# Designing a minibinder against ScpB

An arginine stands near the start of a helix on bacterial ScpB, a subunit of the SMC-Scp complex, with a loop on one side and a largely hydrophobic surface on the other. This was the site for a 70-residue, three-helix minibinder. All structures and binding outcomes described here were computed rather than measured.

Target sequence: MSNSLKLIIESLLFAASEPLAPRQIHALLPGNDLKEIKDVLQELKNEYEGMKRSFTIKEVAKGYQFRTLPRYRPYISKMLSTTPTRLSRAALETLAIIAYKQPAIRQEVERLRGVDVGGILRVLLKKGLIRIVGRKALPGRPIIYGTTGRFLEFFDLKDLSSLPTLKEIEELGVGEEEP

Starting binder: MNKEIREKLDRLEEILENYNDDDYDEVIDLLQEIVPLIKKMKGGTEEEREEKEIDDIVVYLFRQQFRRFR

Predicted starting complex, target first:
């Protein structure tokens, strides 16, 4: 594996404002095959995990991204003068249903929520956390919803299969404070 | 979602509105209390398993939102 390829990919991750998928990196580097790029990305990820620095490379939204450790977030948020977006429980419940059931129509979401979800769907669309996938071939041609790449970024998910089990939640309670 | 789980999620939402590091232990306690309540939910029918899985996702998304405030 070329050290120059590794440094190139590292610099792309450092400069990028969004996660970079291996396919996106390959488009920038057509002289290297996709497997080689994936191997370098994994190598870089492993190296940064071993360094015990204030940041690491995480696989997020089907791509790779430098991320600071959660421990330092209060300092960074203060510098950036940002207020984290806060989602209500109702919004999280609606998101969970769509993430699980997608492709999902409003009727299905309302059945599981037990209440009207029109307002919540509009908010989630506006925030870019869900998208319109299409319209279902049924009377009324109801809109079909699904989650987005922004949803994955917002919740630090590698992909939808990364949604955890209850065991992972229990483990987080034990080890979350330690980088 | 059962009433006890809902009440605990309401408390988590309140904490996140004014979160500070002193609240961390309470957040962890609440999350750990919810897990066995979800485990006790019936899962015999497909609909019951579906509801249980969705509640698991809700708890996870809530936990991830908390991590964004730390």
């Amino acid at each position: 594996m070329s050290n120059s390829l590794k440094l190139i990919i590292e610099s792309l991750l450092f400069a990028a404002s969004e996660p970079l998928a291996p396919r996106q990196i390959h488009a920038l580097l057509p002289g290297n095959d996709l497997k080689e790029i994936k191997d370098v990305l994994q190598e870089l990820k492993n190296e940064y995990e071993g360094m015990k620095r204030s940041f690491t490379i995480k696989e997020v939204a089907k791509g790779y991204q430098f991320r600071t450790l959660p421990r330092y977030r209060p300092y960074i948020s203060k510098m950036l003068s940002t207020t984290p977006t806060r989602l209500s429980r109702a919004a999280l419940e609606t998101l969970a249903i769509i993430a699980y059931k997608q492709p999902a129509i409003r009727q299905e979401v309302e059945r599981l929520r037990g209440v009207d979800v029109g307002g919540i769907l509009r908010v989630l669309l506006k925030k870019g956390l869900i998208r319109i996938v299409g319209r279902k071939a049924l009377p009324g041609r109801p809109i079909i919803y699904g989650t987005t790449g922004r949803f994955l970024e917002f919740f630090d998910l590698k992909d939808l299969s990364s949604l955890p089990t209850l065991k992972e939640i229990e483990e987080l309670g034990v080890g979350e404070e330690e980088p | 979602m059962n009433k006890e789980i809902r009440e605990k999620l309401d408390r988590l939402e309140e904490i996140l509105e004014n979160y500070n590091d002193d609240d961390y232990d309470e957040v962890i306690d609440l999350l750990q209390e919810i897990v066995p309540l979800i485990k006790k939910m019936k899962g015999g029918t497909e609909e019951e398993r579906e509801e249980k899985e969705i509640d698991d996702i809700v708890v996870y998304l809530f936990r991830q939102q908390f991590r964004r405030f730390r």

The binder's first helix lay beside the target's Arg86 and Arg89, while its third crossed the hydrophobic surface. Each mutant was built on the baseline, the best design up to that point, and compared with it. Changes are always in the binder, and residues numbered above 70 always belong to the target.

## 1. Leu16Gln and Gln65Tyr

With Leu16Gln and Gln65Tyr, the modelled interaction got weaker. Leu16 had made a backbone hydrogen bond to the target's Arg86, and Gln65 had hydrogen-bonded to the backbone of Leu87. The mutant could not be placed reliably on the target, so its contacts were unknown and neither change could be singled out.

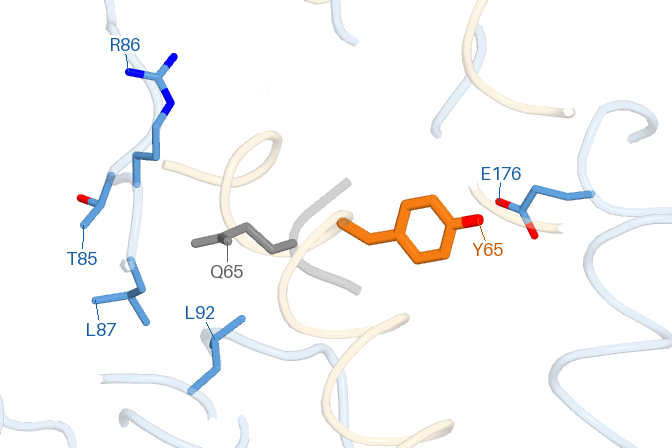
Gln65Tyr, laid onto the earlier pose near Arg86 and Leu87, with the old side chain gray, the new one orange and target residues blue. Here and below, any dashes link polar atoms that lie close in one sampled model; the discussion ignores those that don't recur across predictions.

## 2. Asp56Leu and Leu61Met

Asp56Leu and Leu61Met strengthened the modelled interaction. In the third helix, position 56 traded an aspartate against the target's Leu166 for a leucine against Ile169. Met61 kept the leucine's contacts with Ala96, Phe151 and Phe155 and also reached Leu92 and Leu95. Removing a charge from nonpolar surroundings and extending a flexible chain into them could both have helped. The pair entered the baseline.

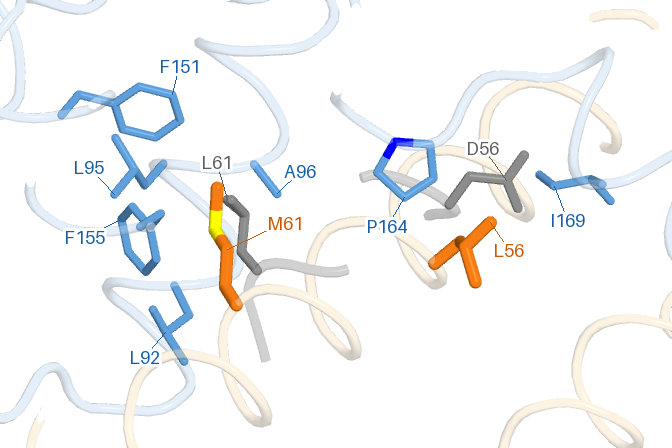
Leu61Met and Asp56Leu with the target's Leu92, Leu95, Phe155 and Ile169.

## 3. Pro36Ser, Tyr60Trp and Arg70Asn

The modelled interaction grew stronger with Pro36Ser, Tyr60Trp and Arg70Asn, and all three were kept. Tyr60 had rested on the target's Leu157 and Pro164 and hydrogen-bonded to the Phe155 backbone. Trp60 gave up that bond but covered Phe155, Leu163 and Ile169 as well. Position 36 made no lasting contact either way, and the terminal Asn70 only grazed the target where arginine had leaned on Pro74. The broader ring was a plausible cause, though it was not tested alone.

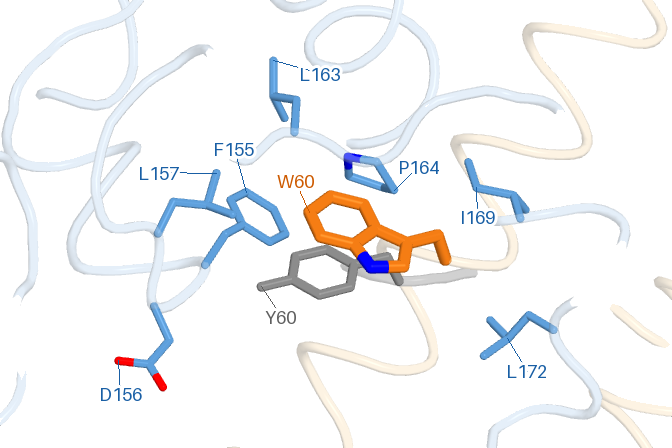
Tyr60Trp among the target's Phe155, Leu157, Leu163, Pro164 and Ile169.

## 4. Ile54Phe

Ile54Phe gave a weaker modelled interaction. The isoleucine, in the third helix, had touched the target's Ile97, and the ring added Ala96, Tyr100, Lys101 and Leu112. The contacts did not explain the loss, though a compact, branched side chain may simply have fitted better.

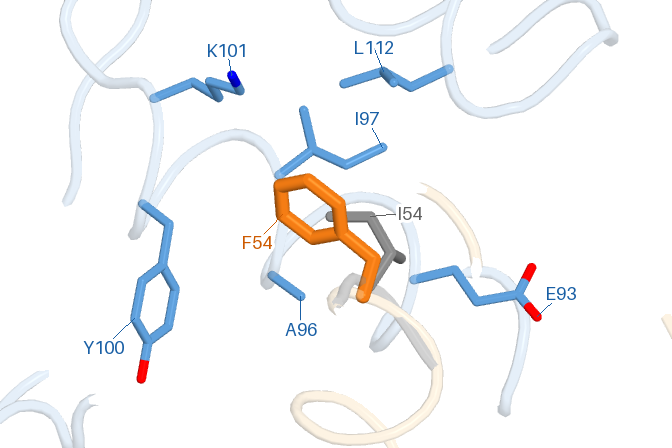
Ile54Phe beside the target's Ile97, Tyr100 and Leu112.

## 5. Glu17Pro and Ile28Phe

Glu17Pro and Ile28Phe left the modelled interaction about the same, and the baseline stood. Pro17 lost the glutamate's faint contact with the target's Arg86. In the second helix, Phe28 stayed on Val174 and extended to Gly175. Elsewhere, the binder's Glu13 lost its hydrogen bond to the Arg89 backbone, so gains and losses may have cancelled.

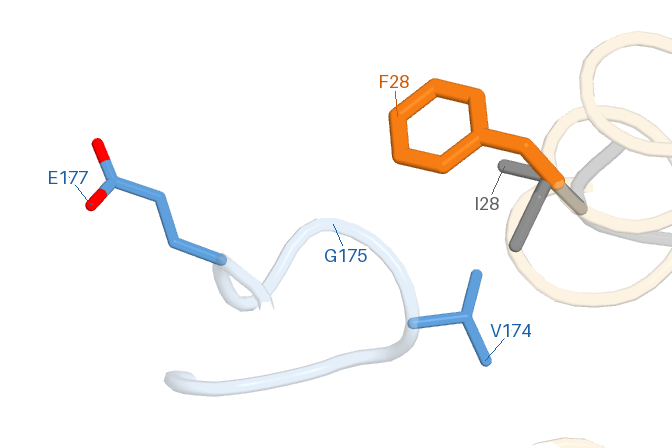
Ile28Phe near the target's Val174 and Gly175.

## 6. Leu9Ser and Glu50Phe

After Leu9Ser and Glu50Phe, the modelled interaction was essentially unchanged. Ser9 lay against the target's Arg89, as leucine had, and added a hydrogen bond. At the start of the third helix, Phe50 stayed on Leu112 but exchanged a salt bridge with Arg111 for packing against Ile97 and Lys101. Neither change was kept.

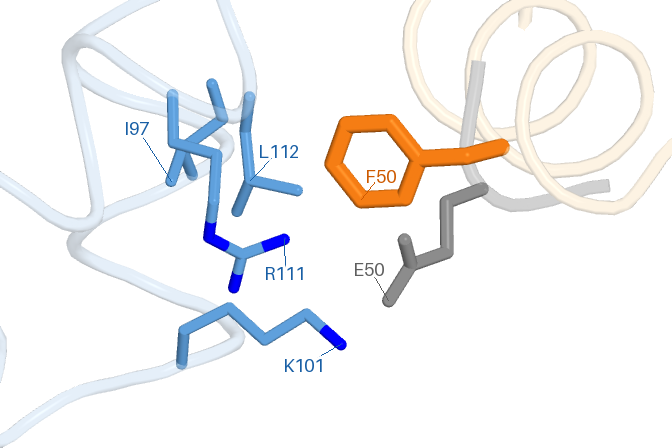
Glu50Phe with the target's Ile97, Lys101, Arg111 and Leu112.

## 7. Leu9Ala and Arg67Glu

Leu9Ala with Arg67Glu made no real difference to the modelled interaction, and both were dropped. The short Ala9 scarcely reached the target's Arg89. Near the binder's C-terminus, Glu67 lost the backbone hydrogen bond that Arg67 had made to Arg73. Neither original contact appeared essential.

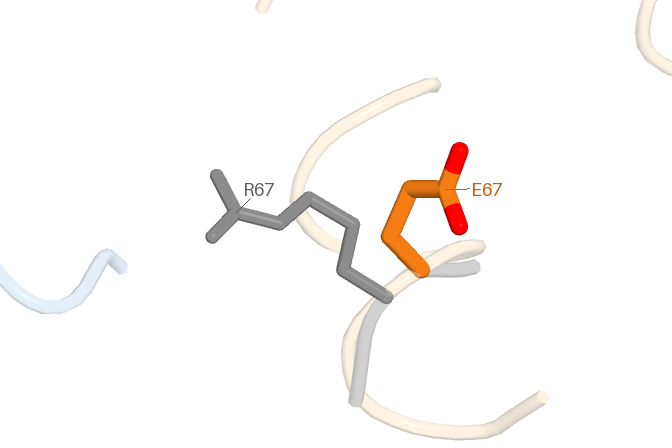
Arg67Glu, with no target residue close enough to be drawn.

## 8. Glu17Gln and Phe69Leu

A stronger modelled interaction followed Glu17Gln and Phe69Leu, which joined the baseline. Gln17 brushed the target's Arg86 just as glutamate had. At the end of the third helix, Leu69 kept the phenylalanine's contact with Pro84 and also settled against Arg86. The smaller side chain may have suited this loop better, but the two changes were not separated.

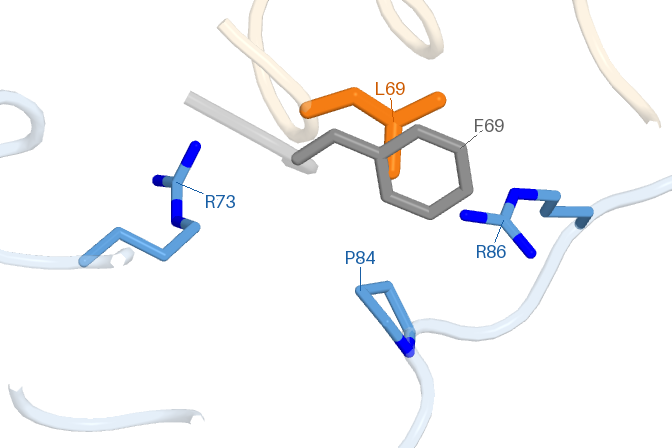
Phe69Leu beside the target's Pro84 and Arg86.

## 9. Ile54Met, Leu56Ala and Arg68Lys

Together, Ile54Met, Leu56Ala and Arg68Lys weakened the modelled interaction. Met54 stayed on the target's Ile97 but touched Tyr100 in place of Leu112. Ala56 kept Ile169 and lost Glu170. Lys68 reproduced the arginine's contacts with Arg73 and Phe154, so suspicion fell on the altered packing at 54 and 56.

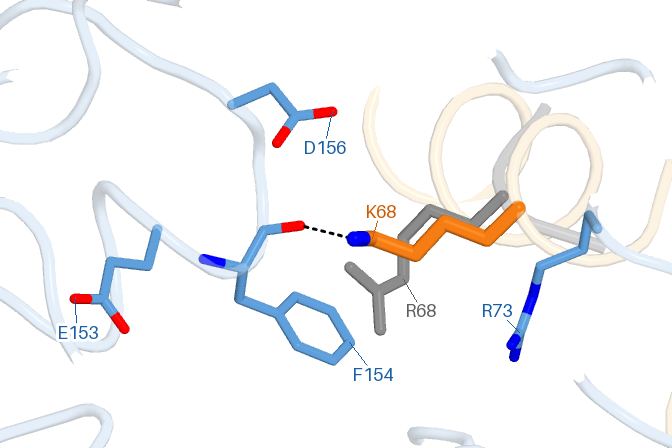
Arg68Lys near the target's Arg73 and Phe154.

## 10. Arg67Tyr

The modelled interaction became weaker with Arg67Tyr. In this baseline, Arg67 had a salt bridge to the target's Glu178 and a backbone hydrogen bond to Arg73. Tyrosine instead met the target's Pro70 and bonded to the backbones of Val174 and Gly175, while the binder's Glu13 lost its packing on Ser88 and Arg89. Since glutamate had been tolerated at 67, the ring seemed a likelier problem than the missing positive charge.

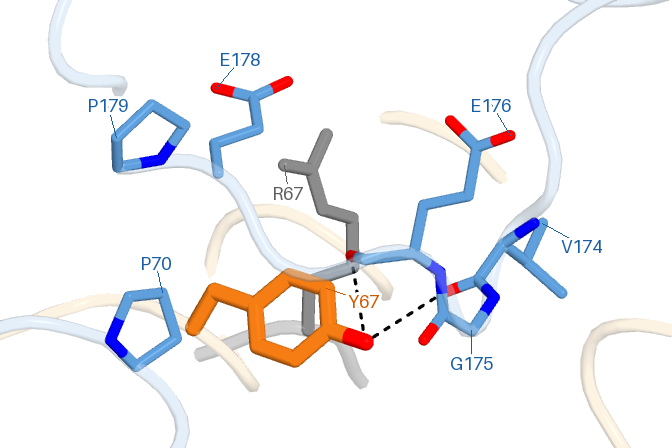
Arg67Tyr with the target's Pro70, Val174, Gly175 and Glu178.

## 11. Arg6Tyr and Glu53Tyr

Arg6Tyr and Glu53Tyr produced a weaker modelled interaction. In the first helix, Tyr6 packed and made a backbone hydrogen bond with the target's Arg89, which Arg6 had only skimmed. Tyr53 added Tyr100, Ile169 and a bond to the Pro164 backbone to the glutamate's contact with Leu166. Some packing was lost elsewhere, including that of the binder's Leu31 on Val174, but the contacts offered no clear explanation.

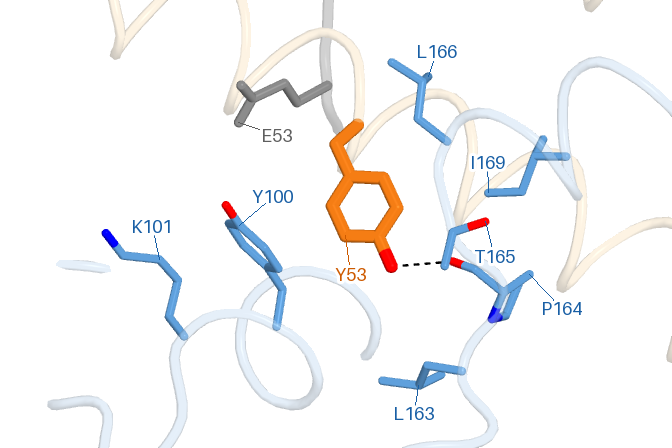
Glu53Tyr among the target's Tyr100, Pro164, Leu166 and Ile169.

## 12. Lys39Glu

Lys39Glu left the modelled interaction much as it was and was not adopted. Both side chains reached from the second helix to the target's Glu170, the glutamate bringing like charges together. Water may have screened the repulsion at this edge of the interface.

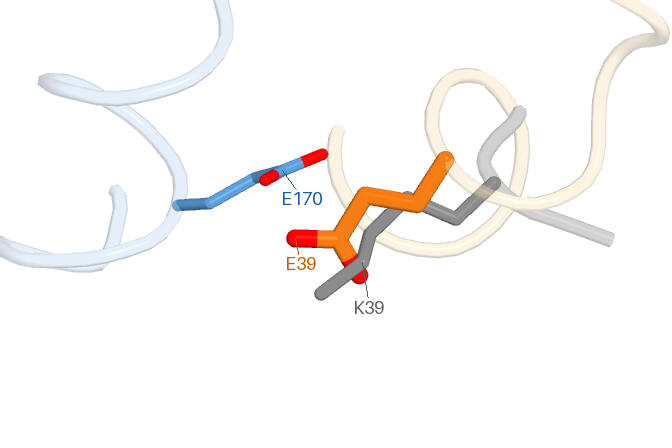
Lys39Glu next to the target's Glu170.

## 13. Gln65Phe

Gln65Phe made the modelled interaction much weaker. The glutamine had packed against the target's Leu87 and Phe154 and hydrogen-bonded to the Leu87 backbone. Phenylalanine kept only Phe154, and the binder's Leu16 and Val58 lost packing on Arg86 and Leu92. A ring with no polar group probably left the loop's backbone unpartnered, and its bulk may also explain the earlier result with tyrosine.

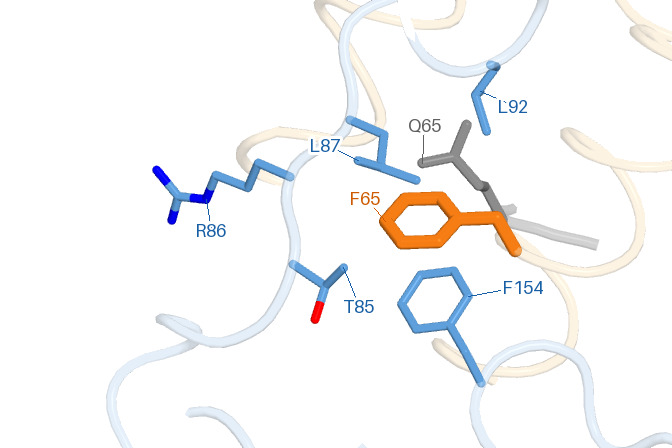
Gln65Phe beside the target's Arg86, Leu87 and Phe154.

## 14. Lys52Arg and Arg68Lys

With Lys52Arg and Arg68Lys, the modelled interaction got stronger, and both were carried forward. Lys52 had just reached the target's Glu170, whereas Arg52 had no persistent partner. Lys68 retained only the hydrogen bond to the Phe154 backbone. Elsewhere, the binder's Val35 met Glu170 and Leu56 met Leu166, but the changed residues' own contacts did not account for the gain. Arg68Lys had now appeared in both a weaker and a stronger mutant, so its own effect remained uncertain.

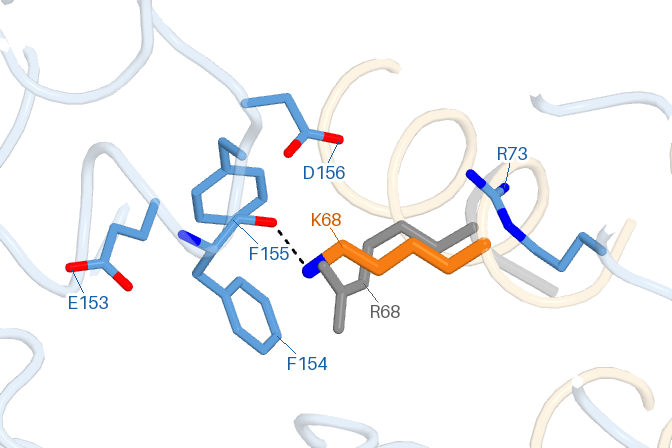
Arg68Lys with the target's Arg73, Phe154 and Phe155.

## 15. Arg6Asp

Arg6Asp strengthened the modelled interaction and entered the baseline. Arg6 had placed a positive charge close to the target's Arg89. Aspartate kept the backbone hydrogen bond and formed a salt bridge with that arginine. No other contact changed, so turning repulsion into attraction was the likely reason.

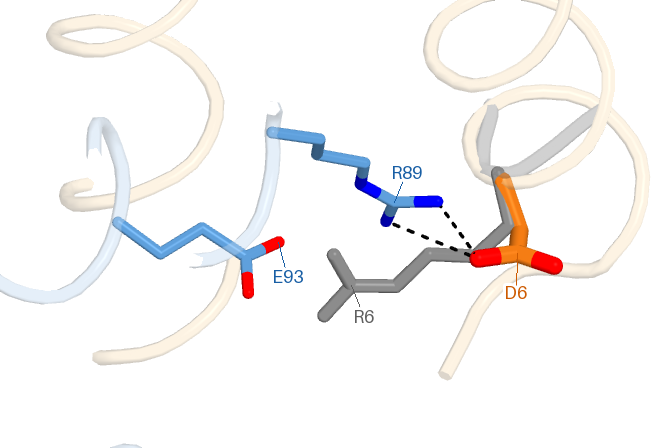
Arg6Asp near the target's Arg89 and Glu93.

## 16. Glu13Lys, Lys39Leu and Val58Arg

The modelled interaction was far weaker after Glu13Lys, Lys39Leu and Val58Arg. Glu13 had lain against the target's Ser88 and Arg89, Lys39 against Glu170, and Val58 against Leu92 and Glu93. No dependable pose emerged for the mutant. A positive charge near Arg89 or a long, charged chain in valine's place could each have been disruptive.

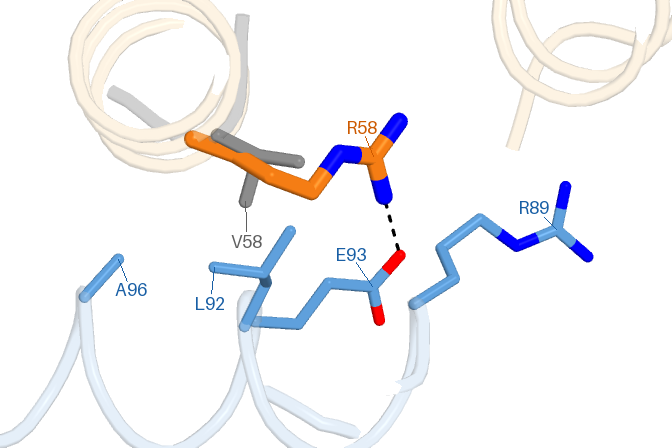
Val58Arg with the target's Arg89, Leu92, Glu93 and Ala96.

## 17. Leu31Ala, Arg63Met and Arg67Lys

Leu31Ala, Arg63Met and Arg67Lys had little net effect on the modelled interaction and were not kept. Positions 31 and 63 both lost contact with the target's Val174, and the salt bridges from 63 and 67 to Glu177 disappeared, leaving Lys67 just touching Arg73. The target's acidic tail apparently contributed little, perhaps because it was mobile.

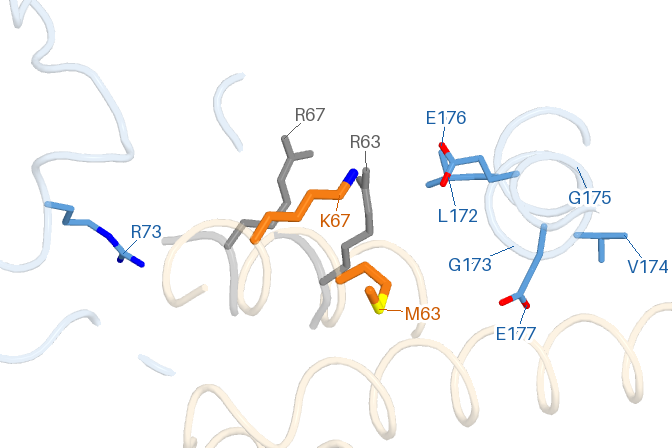
Arg63Met and Arg67Lys near the target's Arg73, Val174 and Glu177.

## 18. Glu13Gln and Gln65His

Glu13Gln and Gln65His led to a weaker modelled interaction. Gln13 preserved the glutamate's contacts with the target's Ser88 and Arg89, but not its charge. His65 kept the bond to the Leu87 backbone and added one to Thr85, while the binder's Leu16 and Leu69 lost their packing on Arg86. Either the lost charge or the ring could have been responsible. Hydrogen bonding at 65 did not by itself preserve the predicted strength.

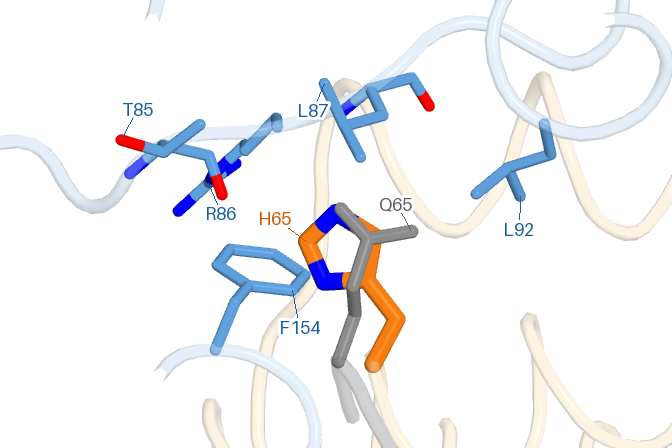
Gln65His with the target's Thr85, Arg86, Leu87 and Phe154.

## The resulting design

The best design was mutant 15, with a confidently predicted interface and a much stronger modelled interaction than the start. It carried Arg6Asp, Glu17Gln, Pro36Ser, Lys52Arg, Asp56Leu, Tyr60Trp, Leu61Met, Arg68Lys, Phe69Leu and Arg70Asn.

Final binder: MNKEIDEKLDRLEEILQNYNDDDYDEVIDLLQEIVSLIKKMKGGTEEEREEREIDLIVVWMFRQQFRKLN

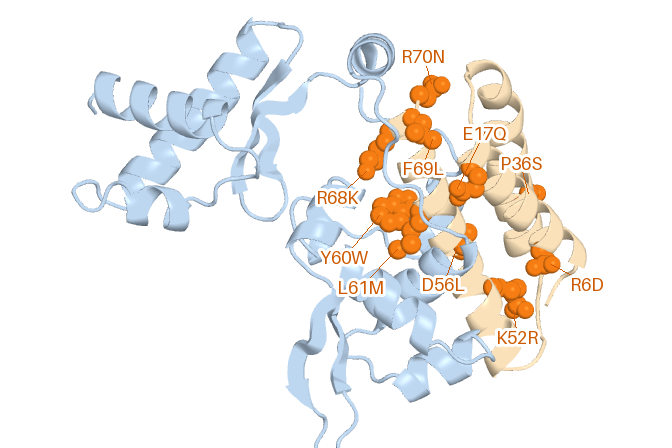
The final complex, with the target pale blue, the binder pale orange and side chains that differ from the start as orange spheres.

## What ScpB wants from a binder

The predictions favored a third helix with a nonpolar face: Met61 against the target's Leu92, Leu95 and Phe155, Trp60 across Leu157, Leu163 and Pro164, and Leu56 against Leu166 and Ile169. These arrived in combinations, so their individual shares were unknown. Compact, branched residues were retained at binder positions 54 and 58, and leucine at 69 beside the target's Pro84 and Arg86.

On the polar side, the predictions favored acidic residues around the target's Arg89, most clearly Asp6, alongside Asp10 and Glu13. They also favored a slender glutamine at 65, bonded to the Leu87 backbone.

The choices to avoid, by the same predictions, were rings at 54, 65 and 67, positive charge facing Arg89 and, less certainly, arginine at 58. Charge at 39 and salt bridges to the target's acidic tail seemed to matter little, and extra contacts alone did not ensure a stronger modelled interaction.